# Mutating a minibinder against Piso0_001636

The binder covers a stretch of Piso0_001636, a protein from Pichia sorbitophila, where an exposed strand and the loop that follows it lie beside a helix. This surface offers backbone groups for hydrogen bonding alongside aromatic and aliphatic side chains.

Target sequence, possibly one domain of the protein: MQESNRFSGKLSKEQVMQNLTDYNAWSSVEEHEACIQGKPTVILTGIPPKKLVGSDQEKQLEWVVPLDIARGELDVGEINCWFSEIERISGHRPGRITLGTQNDDSTIVYYFVHDGIVKPQRN

Starting binder, 66 residues: EDDGKIYTIFFIANKNALPPFKLDFKSDEIKEEYLKAIKENKGKMYQMIFRLEKGKLIAESVKEIN

Here is the predicted structure of the unmutated complex.
């Protein structure tokens, strides 16, 4: 079962990198080789042009996991593996990651996934 | 092995905001709130809190935050 990653088009990581750099003006977008549940993959980092959330630090490094959901559901057990693999790469387990998901129409949708409970701030 | 872990996920409810994983719900009330948010498709931001149980994410709350 071969999915959308062959010679027919761009990989989701490339689409997400282009979206972050070209359309969202992130700087220092880099690829990091990773291994999730025995499978080679890529996790991205970048610096958004301004805080994504008011409580963020200026020039905060954000971790982005590129995904292609057009080809099926992900194993939810991978979520903890993403946090652990980022800890292995950077020496620090992040409090959140960003999912960059490529839909069937090639749009990129972003989700914040926080490790643990986060109380939303409303005014 | 990681039963009981909590994740908080923020998303914007529109027709293109499909989560990359299968959703299970603690109750029919929570499921109906989620489906209503997607069906309305008005671009509002939602927070969902999930508990990992037996290899599944179980949504325990859905809350609009805008």
């Amino acid at each position: 079962m071969q999915e959308s990653n062959r010679f027919s088009g761009k990989l989701s990581k490339e689409q997400v990198m282009q979206n972050l750099t070209d359309y969202n003006a992130w700087s220092s977008v880099e690829e990091h080789e990773a291994c999730i549940q025995g499978k080679p993959t890529v996790i991205l980092t970048g610096i958004p042009p301004k805080k994504l959330v008011g409580s963020d630090q200026e020039k905060q490094l954000e971790w982005v996991v590129p995904l292609d959901i057009a080809r099926g559901e992900l194993d939810v057990g991978e979520i903890n593996c993403w946090f652990s693999e980022i800890e292995r790469i950077s020496g620090h387990r992040p409090g959140r990651i960003t999912l960059g998901t490529q839909n069937d129409d090639s749009t990129i949708v972003y989700y914040f996934v926080h490790d643990g409970i986060v109380k939303p701030q409303r005014n | 092995e990681d039963d009981g872990k909590i994740y908080t996920i923020f998303f914007i409810a529109n027709k293109n905001a499909l989560p990359p994983f299968k959703l299970d719900f603690k109750s029919d009330e929570i499921k109906e709130e989620y489906l209503k948010a997607i069906k309305e498709n008005k671009g509002k931001m939602y927070q969902m809190i999930f508990r990992l149980e037996k290899g599944k994410l179980i949504a325990e709350s859905v809350k609009e935050i805008n």

All structures and binding outcomes here are computed, and none comes from an experiment. Each candidate is compared with the template, the best design up to that point. Mutations always refer to binder residues.

## D2A/L18M

Both positions lie in binder loops. D2 hydrogen bonds to target N80, and the backbone of L18 to target Y111. Does D2A/L18M strengthen the binder's hold?

Prediction: No, binding gets weaker. The candidate has no reliable modelled pose, so its contacts are unknown. Alanine cannot make aspartate's side-chain hydrogen bonds, but either mutation could be responsible.

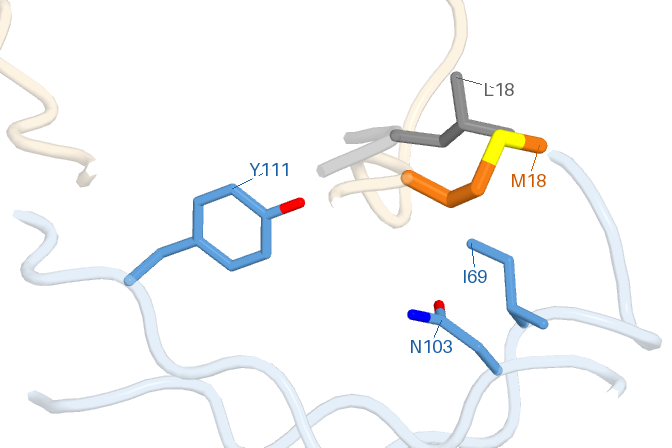
L18M near target I69, N103 and Y111, with the old side chain gray, the new one orange and target residues blue. Only one of the repeated predictions is pictured each time, with dashes for its possible hydrogen bonds; the text follows the consensus of the predictions, so the two can differ.

## T8K/A17L

T8, in the binder's first strand, pairs backbone to backbone with target H114 and G116. It also hydrogen bonds to the backbone of G116 and V118 and rests against V118. The backbone of loop residue A17 bonds to target Y111. Is binding better after T8K/A17L, or not?

Prediction: It is much worse, and the binder cannot be placed with confidence. A long, charged lysine may fit poorly where threonine sits so near the target backbone, though A17L could contribute.

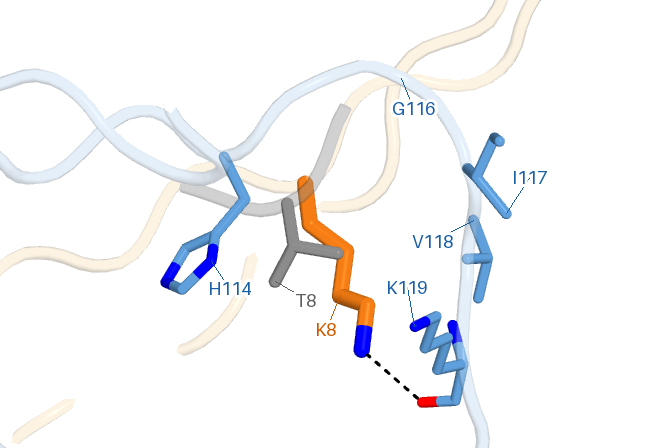
T8K beside target H114, G116 and V118.

## I6L

In the same strand, I6 shares a backbone hydrogen bond with target G116 and lies against G116 and I117. With I6L, is binding tightened or loosened?

Prediction: Loosened, by the look of it, with no dependable pose. The two side chains are equal in size, so shape may matter: isoleucine branches at its beta carbon, which generally suits strands.

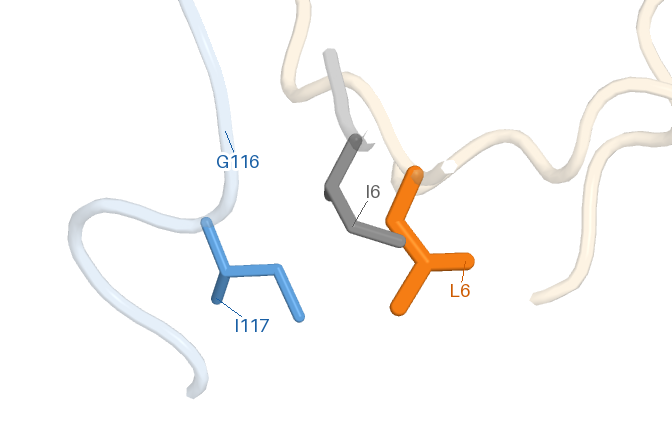
I6L beside target G116 and I117.

## T8R/A17I

T8 bonds to target H114, G116 and V118, and A17 to Y111. Does T8R/A17I give the binder a firmer grip?

Prediction: No, binding gets far weaker, and the pose is uncertain. Arginine, like lysine, probably cannot reproduce threonine's short-range bonding, but an accompanying mutation at 17 again clouds the cause.

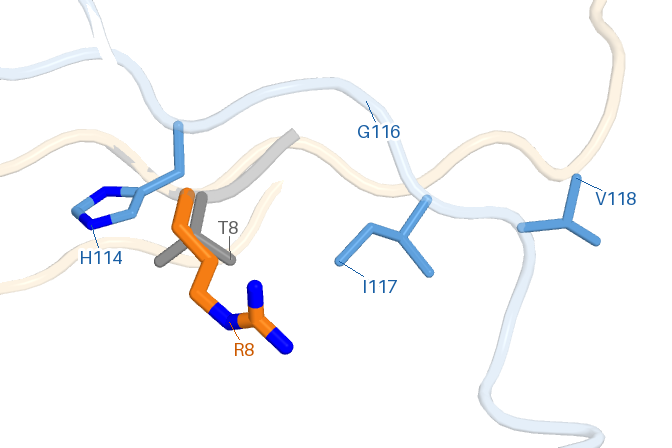
T8R beside target H114, G116 and V118.

## T8V

Valine keeps the shape of T8, which nestles against target V118 and bonds to the neighbouring backbone, but has a methyl in place of its hydroxyl. Is binding better after T8V, or not?

Prediction: It is far worse, and no convincing pose emerges. This mutation stands alone, so it suggests that the hydroxyl's bonds to the target backbone are what threonine chiefly contributes.

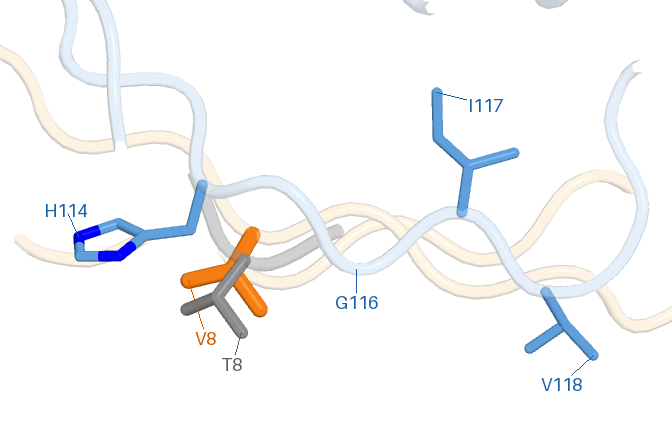
T8V beside target H114, G116 and V118.

## L18V/P19V/K22R/Q47R

L18 bonds through its backbone to target Y111. In the same loop, P19 grazes target Y111 and K22 grazes E73, while Q47, in the third strand, just reaches target V118 and P120. With L18V/P19V/K22R/Q47R, is binding tightened or loosened?

Prediction: Loosened, with no trustworthy pose. Losing a proline may make the loop more flexible, although no single mutation can be blamed.

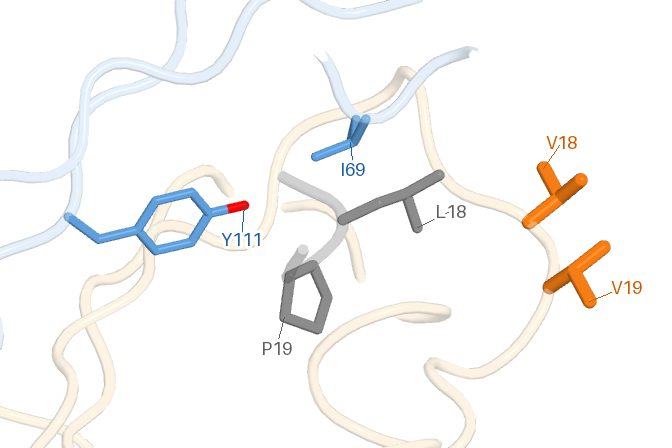
L18V/P19V, laid onto the template's pose, near target I69 and Y111.

## D2Q/T8M/F11M/N16H

D2 bonds to target N80, and T8 to H114, G116 and V118. Strand residue F11 leans on target Y111, and the backbone of loop residue N16 bonds to target N103. Does D2Q/T8M/F11M/N16H strengthen binding?

Prediction: No, it weakens greatly, and the binder's position is unresolved. Given T8V, losing the hydroxyl at 8 could be enough to explain this, whatever the other mutations do.

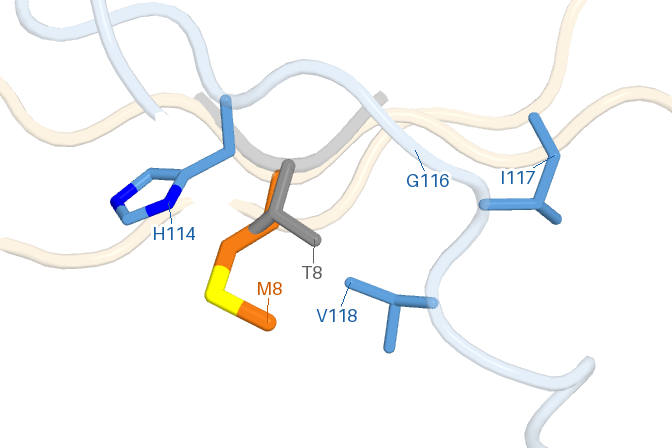
T8M beside target H114, G116 and V118.

## K22W/K63R

K22 has only marginal contact with target E73, as does K63, in the fourth strand, with target P120. Is binding better after K22W/K63R, or not?

Prediction: It is worse, with no reliable pose. Tryptophan removes a positive charge near a glutamate, but such faint contacts explain little.

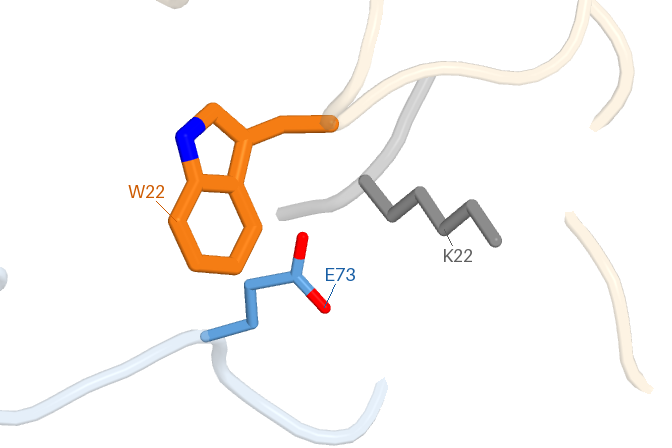
K22W, laid onto the template's pose, near target E73.

## D2H/N16A

D2 hydrogen bonds to target N80, and the backbone of N16 to target N103. With D2H/N16A, is binding tightened or loosened?

Prediction: Loosened, it seems, and the pose is again in doubt. Alanine could in principle keep a backbone bond, so the cause may lie in loop shape or at position 2.

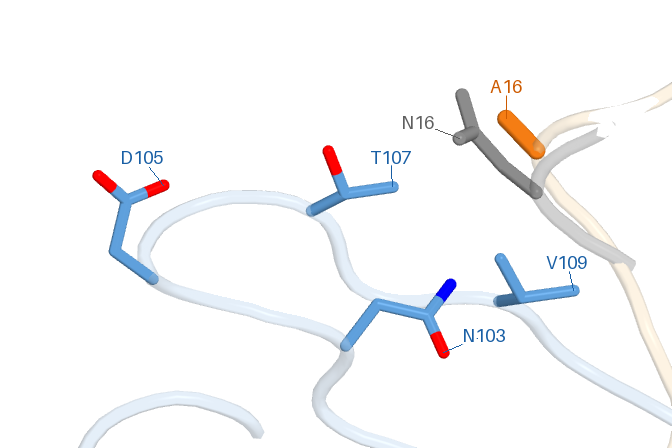
N16A near target N103, D105, T107 and V109.

## F10D

F10, in the first strand, pairs with the backbone of target F112 and sets its ring against F112 and H114. Does F10D strengthen the binder's hold?

Prediction: Yes, it strengthens binding greatly. D10 keeps the pairing and packing with F112 and hydrogen bonds to H114, while binder T8 now packs against H114 too. A carboxylate is a good partner for histidine, which may explain the gain. This candidate becomes the template.

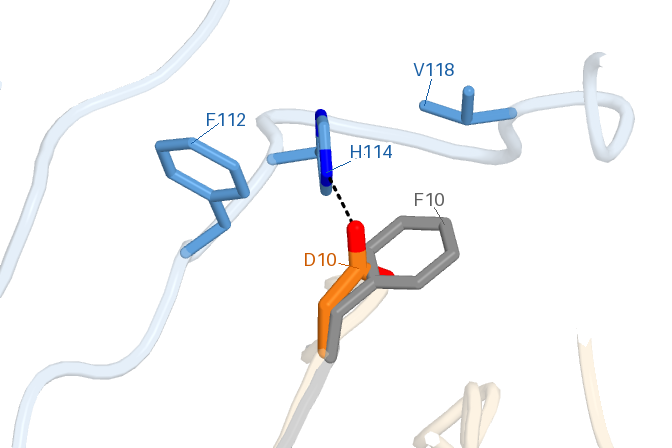
F10D beside target F112, H114 and V118.

## M48L

M48, in the third strand, makes no consistent contact with the target. Is binding better after M48L, or not?

Prediction: It is much worse. L48 makes no consistent contact either, yet binder P20 loses its backbone bond to target L74. The branched side chain may disturb the binder's own packing and shift that loop.

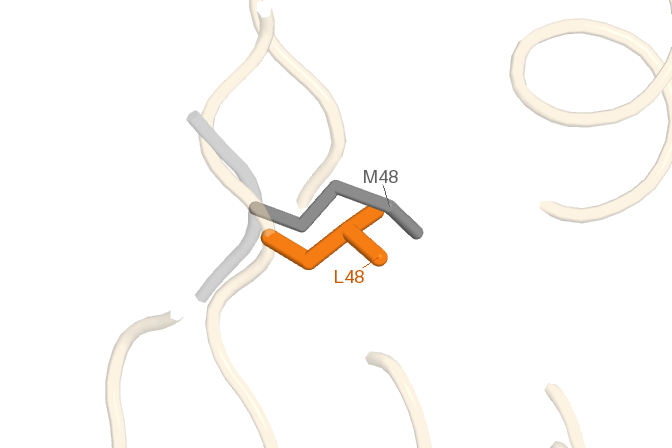
M48L, with no target residue close enough to be drawn.

## N66Y

N66 ends the binder chain and has no lasting target contact. With N66Y, is binding tightened or loosened?

Prediction: Loosened, by the look of it. Tyrosine finds no lasting partner either, and the contacts do not explain the decline.

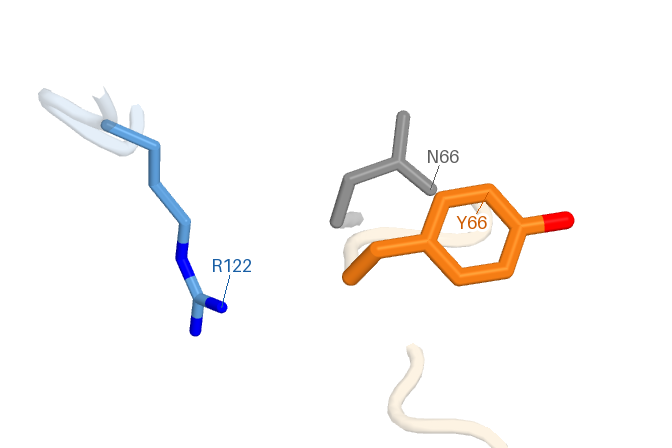
N66Y near target R122.

## D10F/L18I/Q47Y/K56V

In the template, D10 pairs with and packs against target F112 and bonds to H114. L18 only brushes target I69, N103 and Y111, Q47 brushes V118, and K56, in the fourth strand, brushes V76. Does D10F/L18I/Q47Y/K56V strengthen binding?

Prediction: Yes, it does. The restored F10 keeps the backbone pairing and now touches target V53, V118 and P120 as well as F112 and H114. Y47 lies against target K119 and P120, and I18 meets I69 and bonds through its backbone to N103. V56 remains peripheral. Binder T8 trades its packing on H114 for another hydrogen bond to it.

Broader nonpolar packing plausibly outweighs the lost aspartate bond. The credit belongs to the set, so this does not show that phenylalanine alone beats aspartate. All four mutations enter the template.

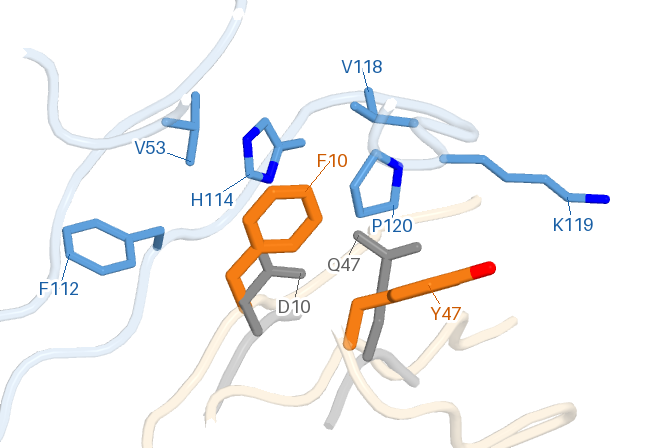
D10F/Q47Y beside target V53, F112, H114, V118, K119 and P120.

## Y7F/T8S/P20F/V62I

Strand residue Y7 sits against target I79, F83 and V113, and T8 bonds to H114, G116 and V118. Loop residue P20 pairs with the backbone of target L74 and rests on T101 and Y111. V62, in the fourth strand, has no regular contact. Is binding better after Y7F/T8S/P20F/V62I, or not?

Prediction: It is far worse, with no credible pose. Serine keeps a hydroxyl but lacks threonine's methyl, which may also matter. A bulky ring at 20 or the loss of tyrosine's hydroxyl could equally be at fault.

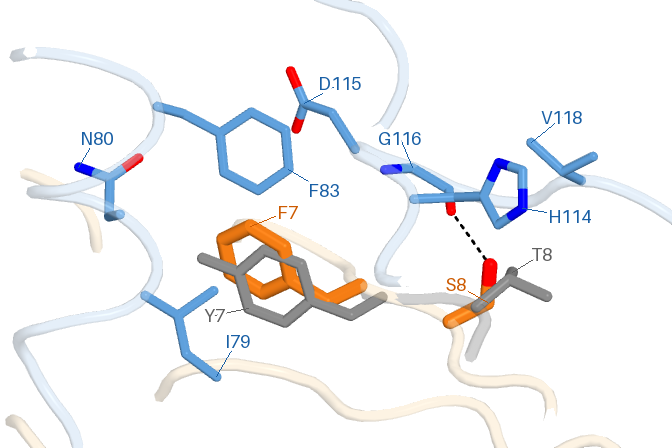
Y7F/T8S near target I79, N80, F83, H114, G116 and V118.

## T8I/Y47Q

T8 holds the target backbone around G116 and V118, while Y47 covers target K119 and P120. With T8I/Y47Q, is binding tightened or loosened?

Prediction: Greatly loosened, and the binder cannot be reliably placed. Isoleucine lacks a hydroxyl, as valine does, and removing the ring at 47 may add to the loss.

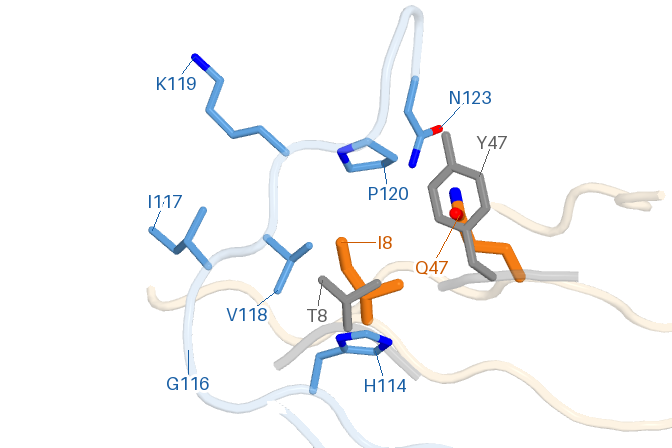
T8I/Y47Q near target H114, G116, V118, K119 and P120.

## D2E/F50A

D2 now only skims target G77 and N80, and F50, in the third strand, has no sustained target contact. Does D2E/F50A strengthen the binder's hold?

Prediction: Yes, binding strengthens. E2 merely skims G77, and A50 still has no sustained contact. The differences lie elsewhere: binder P19 and F21 gain packing on target Y111 and P20 on L99, while F21 leaves L74. Removing a large ring may let this loop settle differently, though neither mutation is tested alone. Both join the template.

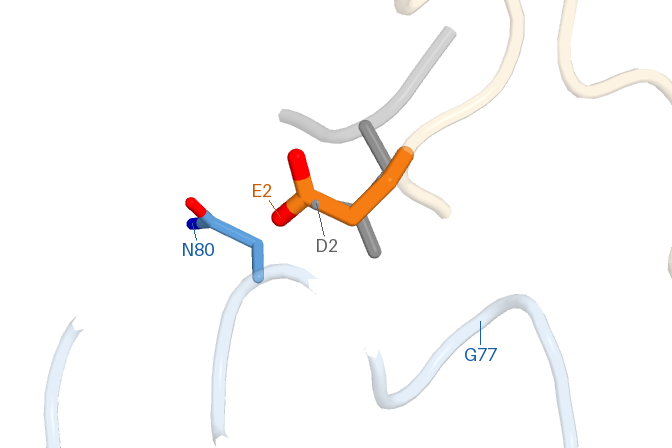
D2E near target G77 and N80.

## F10Y/I18S/P20F/I49S

F10 lies among target V53, F112, H114, V118 and P120, and I18 touches I69. P20 fits against target L67, L99, T101 and Y111 and bonds to L74. I49, in the third strand, rests on target I117 and K119. Is binding better after F10Y/I18S/P20F/I49S, or not?

Prediction: It is much worse, with no dependable pose. The serines give up nonpolar surface, and phenylalanine may overfill proline's niche. Both candidates with P20F fare badly, but neither isolates it.

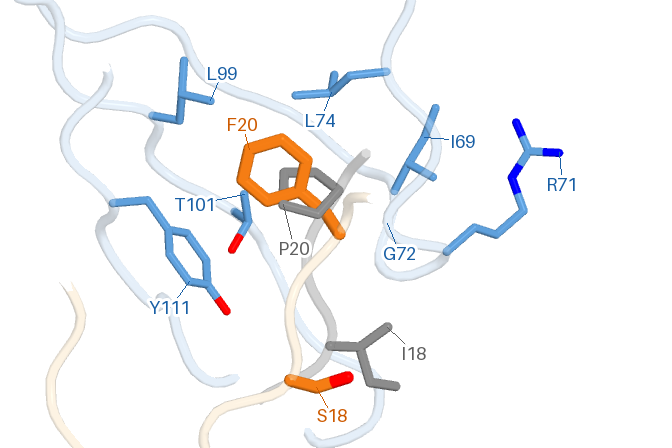
P20F/I18S near target I69, L74, L99, T101 and Y111.

## F10K

F10 pairs with target F112 and spreads its ring across V53, F112, H114, V118 and P120. With F10K, is binding tightened or loosened?

Prediction: Loosened, by the look of it. K10 keeps the backbone pairing and still touches F112 and H114, but loses V53, V118 and P120. Binder E2 gains packing and a hydrogen bond with target N80, apparently too little to compensate. Lysine seems to offer neither the ring's coverage nor aspartate's bond to H114.

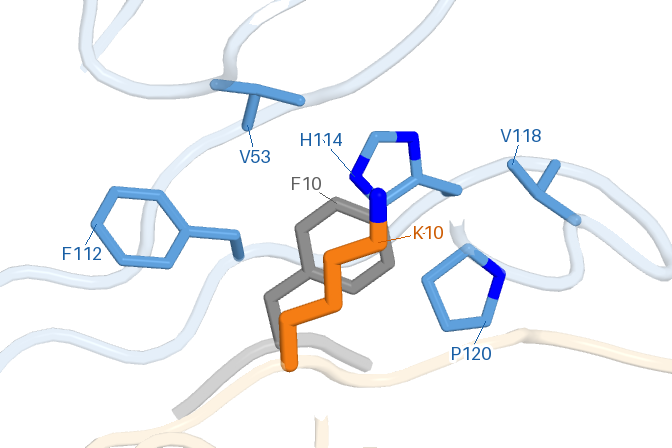
F10K beside target V53, F112, H114, V118 and P120.

## The resulting design

The best design is the D2E/F50A candidate, which differs from the start by D2E/L18I/Q47Y/F50A/K56V. It is predicted to bind far better than the starting binder, with a confidently modelled interface.

Final sequence: EEDGKIYTIFFIANKNAIPPFKLDFKSDEIKEEYLKAIKENKGKMYYMIARLEKGVLIAESVKEIN

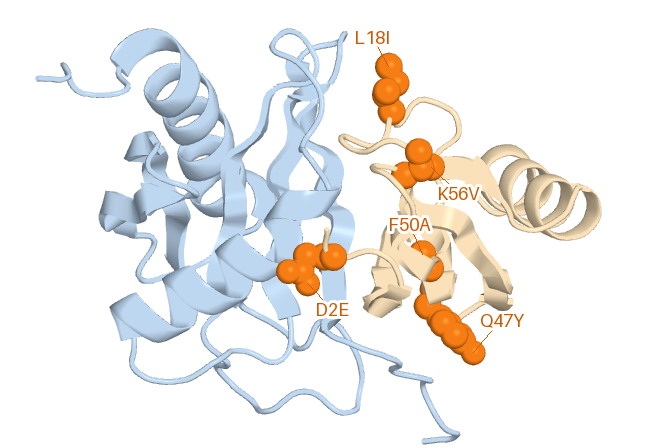
The final complex, with the target pale blue, the binder pale orange and the side chains that differ from the start as orange spheres.

## What this target wants

The predictions favor a binder strand that pairs with target F112, H114 and G116. Threonine at binder position 8 is the clearest preference, probably because it combines a hydroxyl for the target backbone with a compact contact on V118. Isoleucine is preferred to leucine at 6, and Y7, I9 and F11 cover the target's I79, F83, V113 and Y111. Position 10 can use aspartate to bond with H114 or, in the final setting, phenylalanine to reach the surrounding nonpolar residues.

On either side, the favored design supplies nonpolar packing. Its loop from I18 to F21 meets target I69, L99 and Y111, with proline at 20, while Y47 and I49 cover I117, K119 and P120. Binder K5 and K22 add salt bridges to target D115 and E73.

The predictions argue against replacing T8, putting lysine at 10 and, less certainly, adding bulk at 20. They also counsel care away from the interface, since M48L weakens modelled binding greatly at a position with no steady target contact.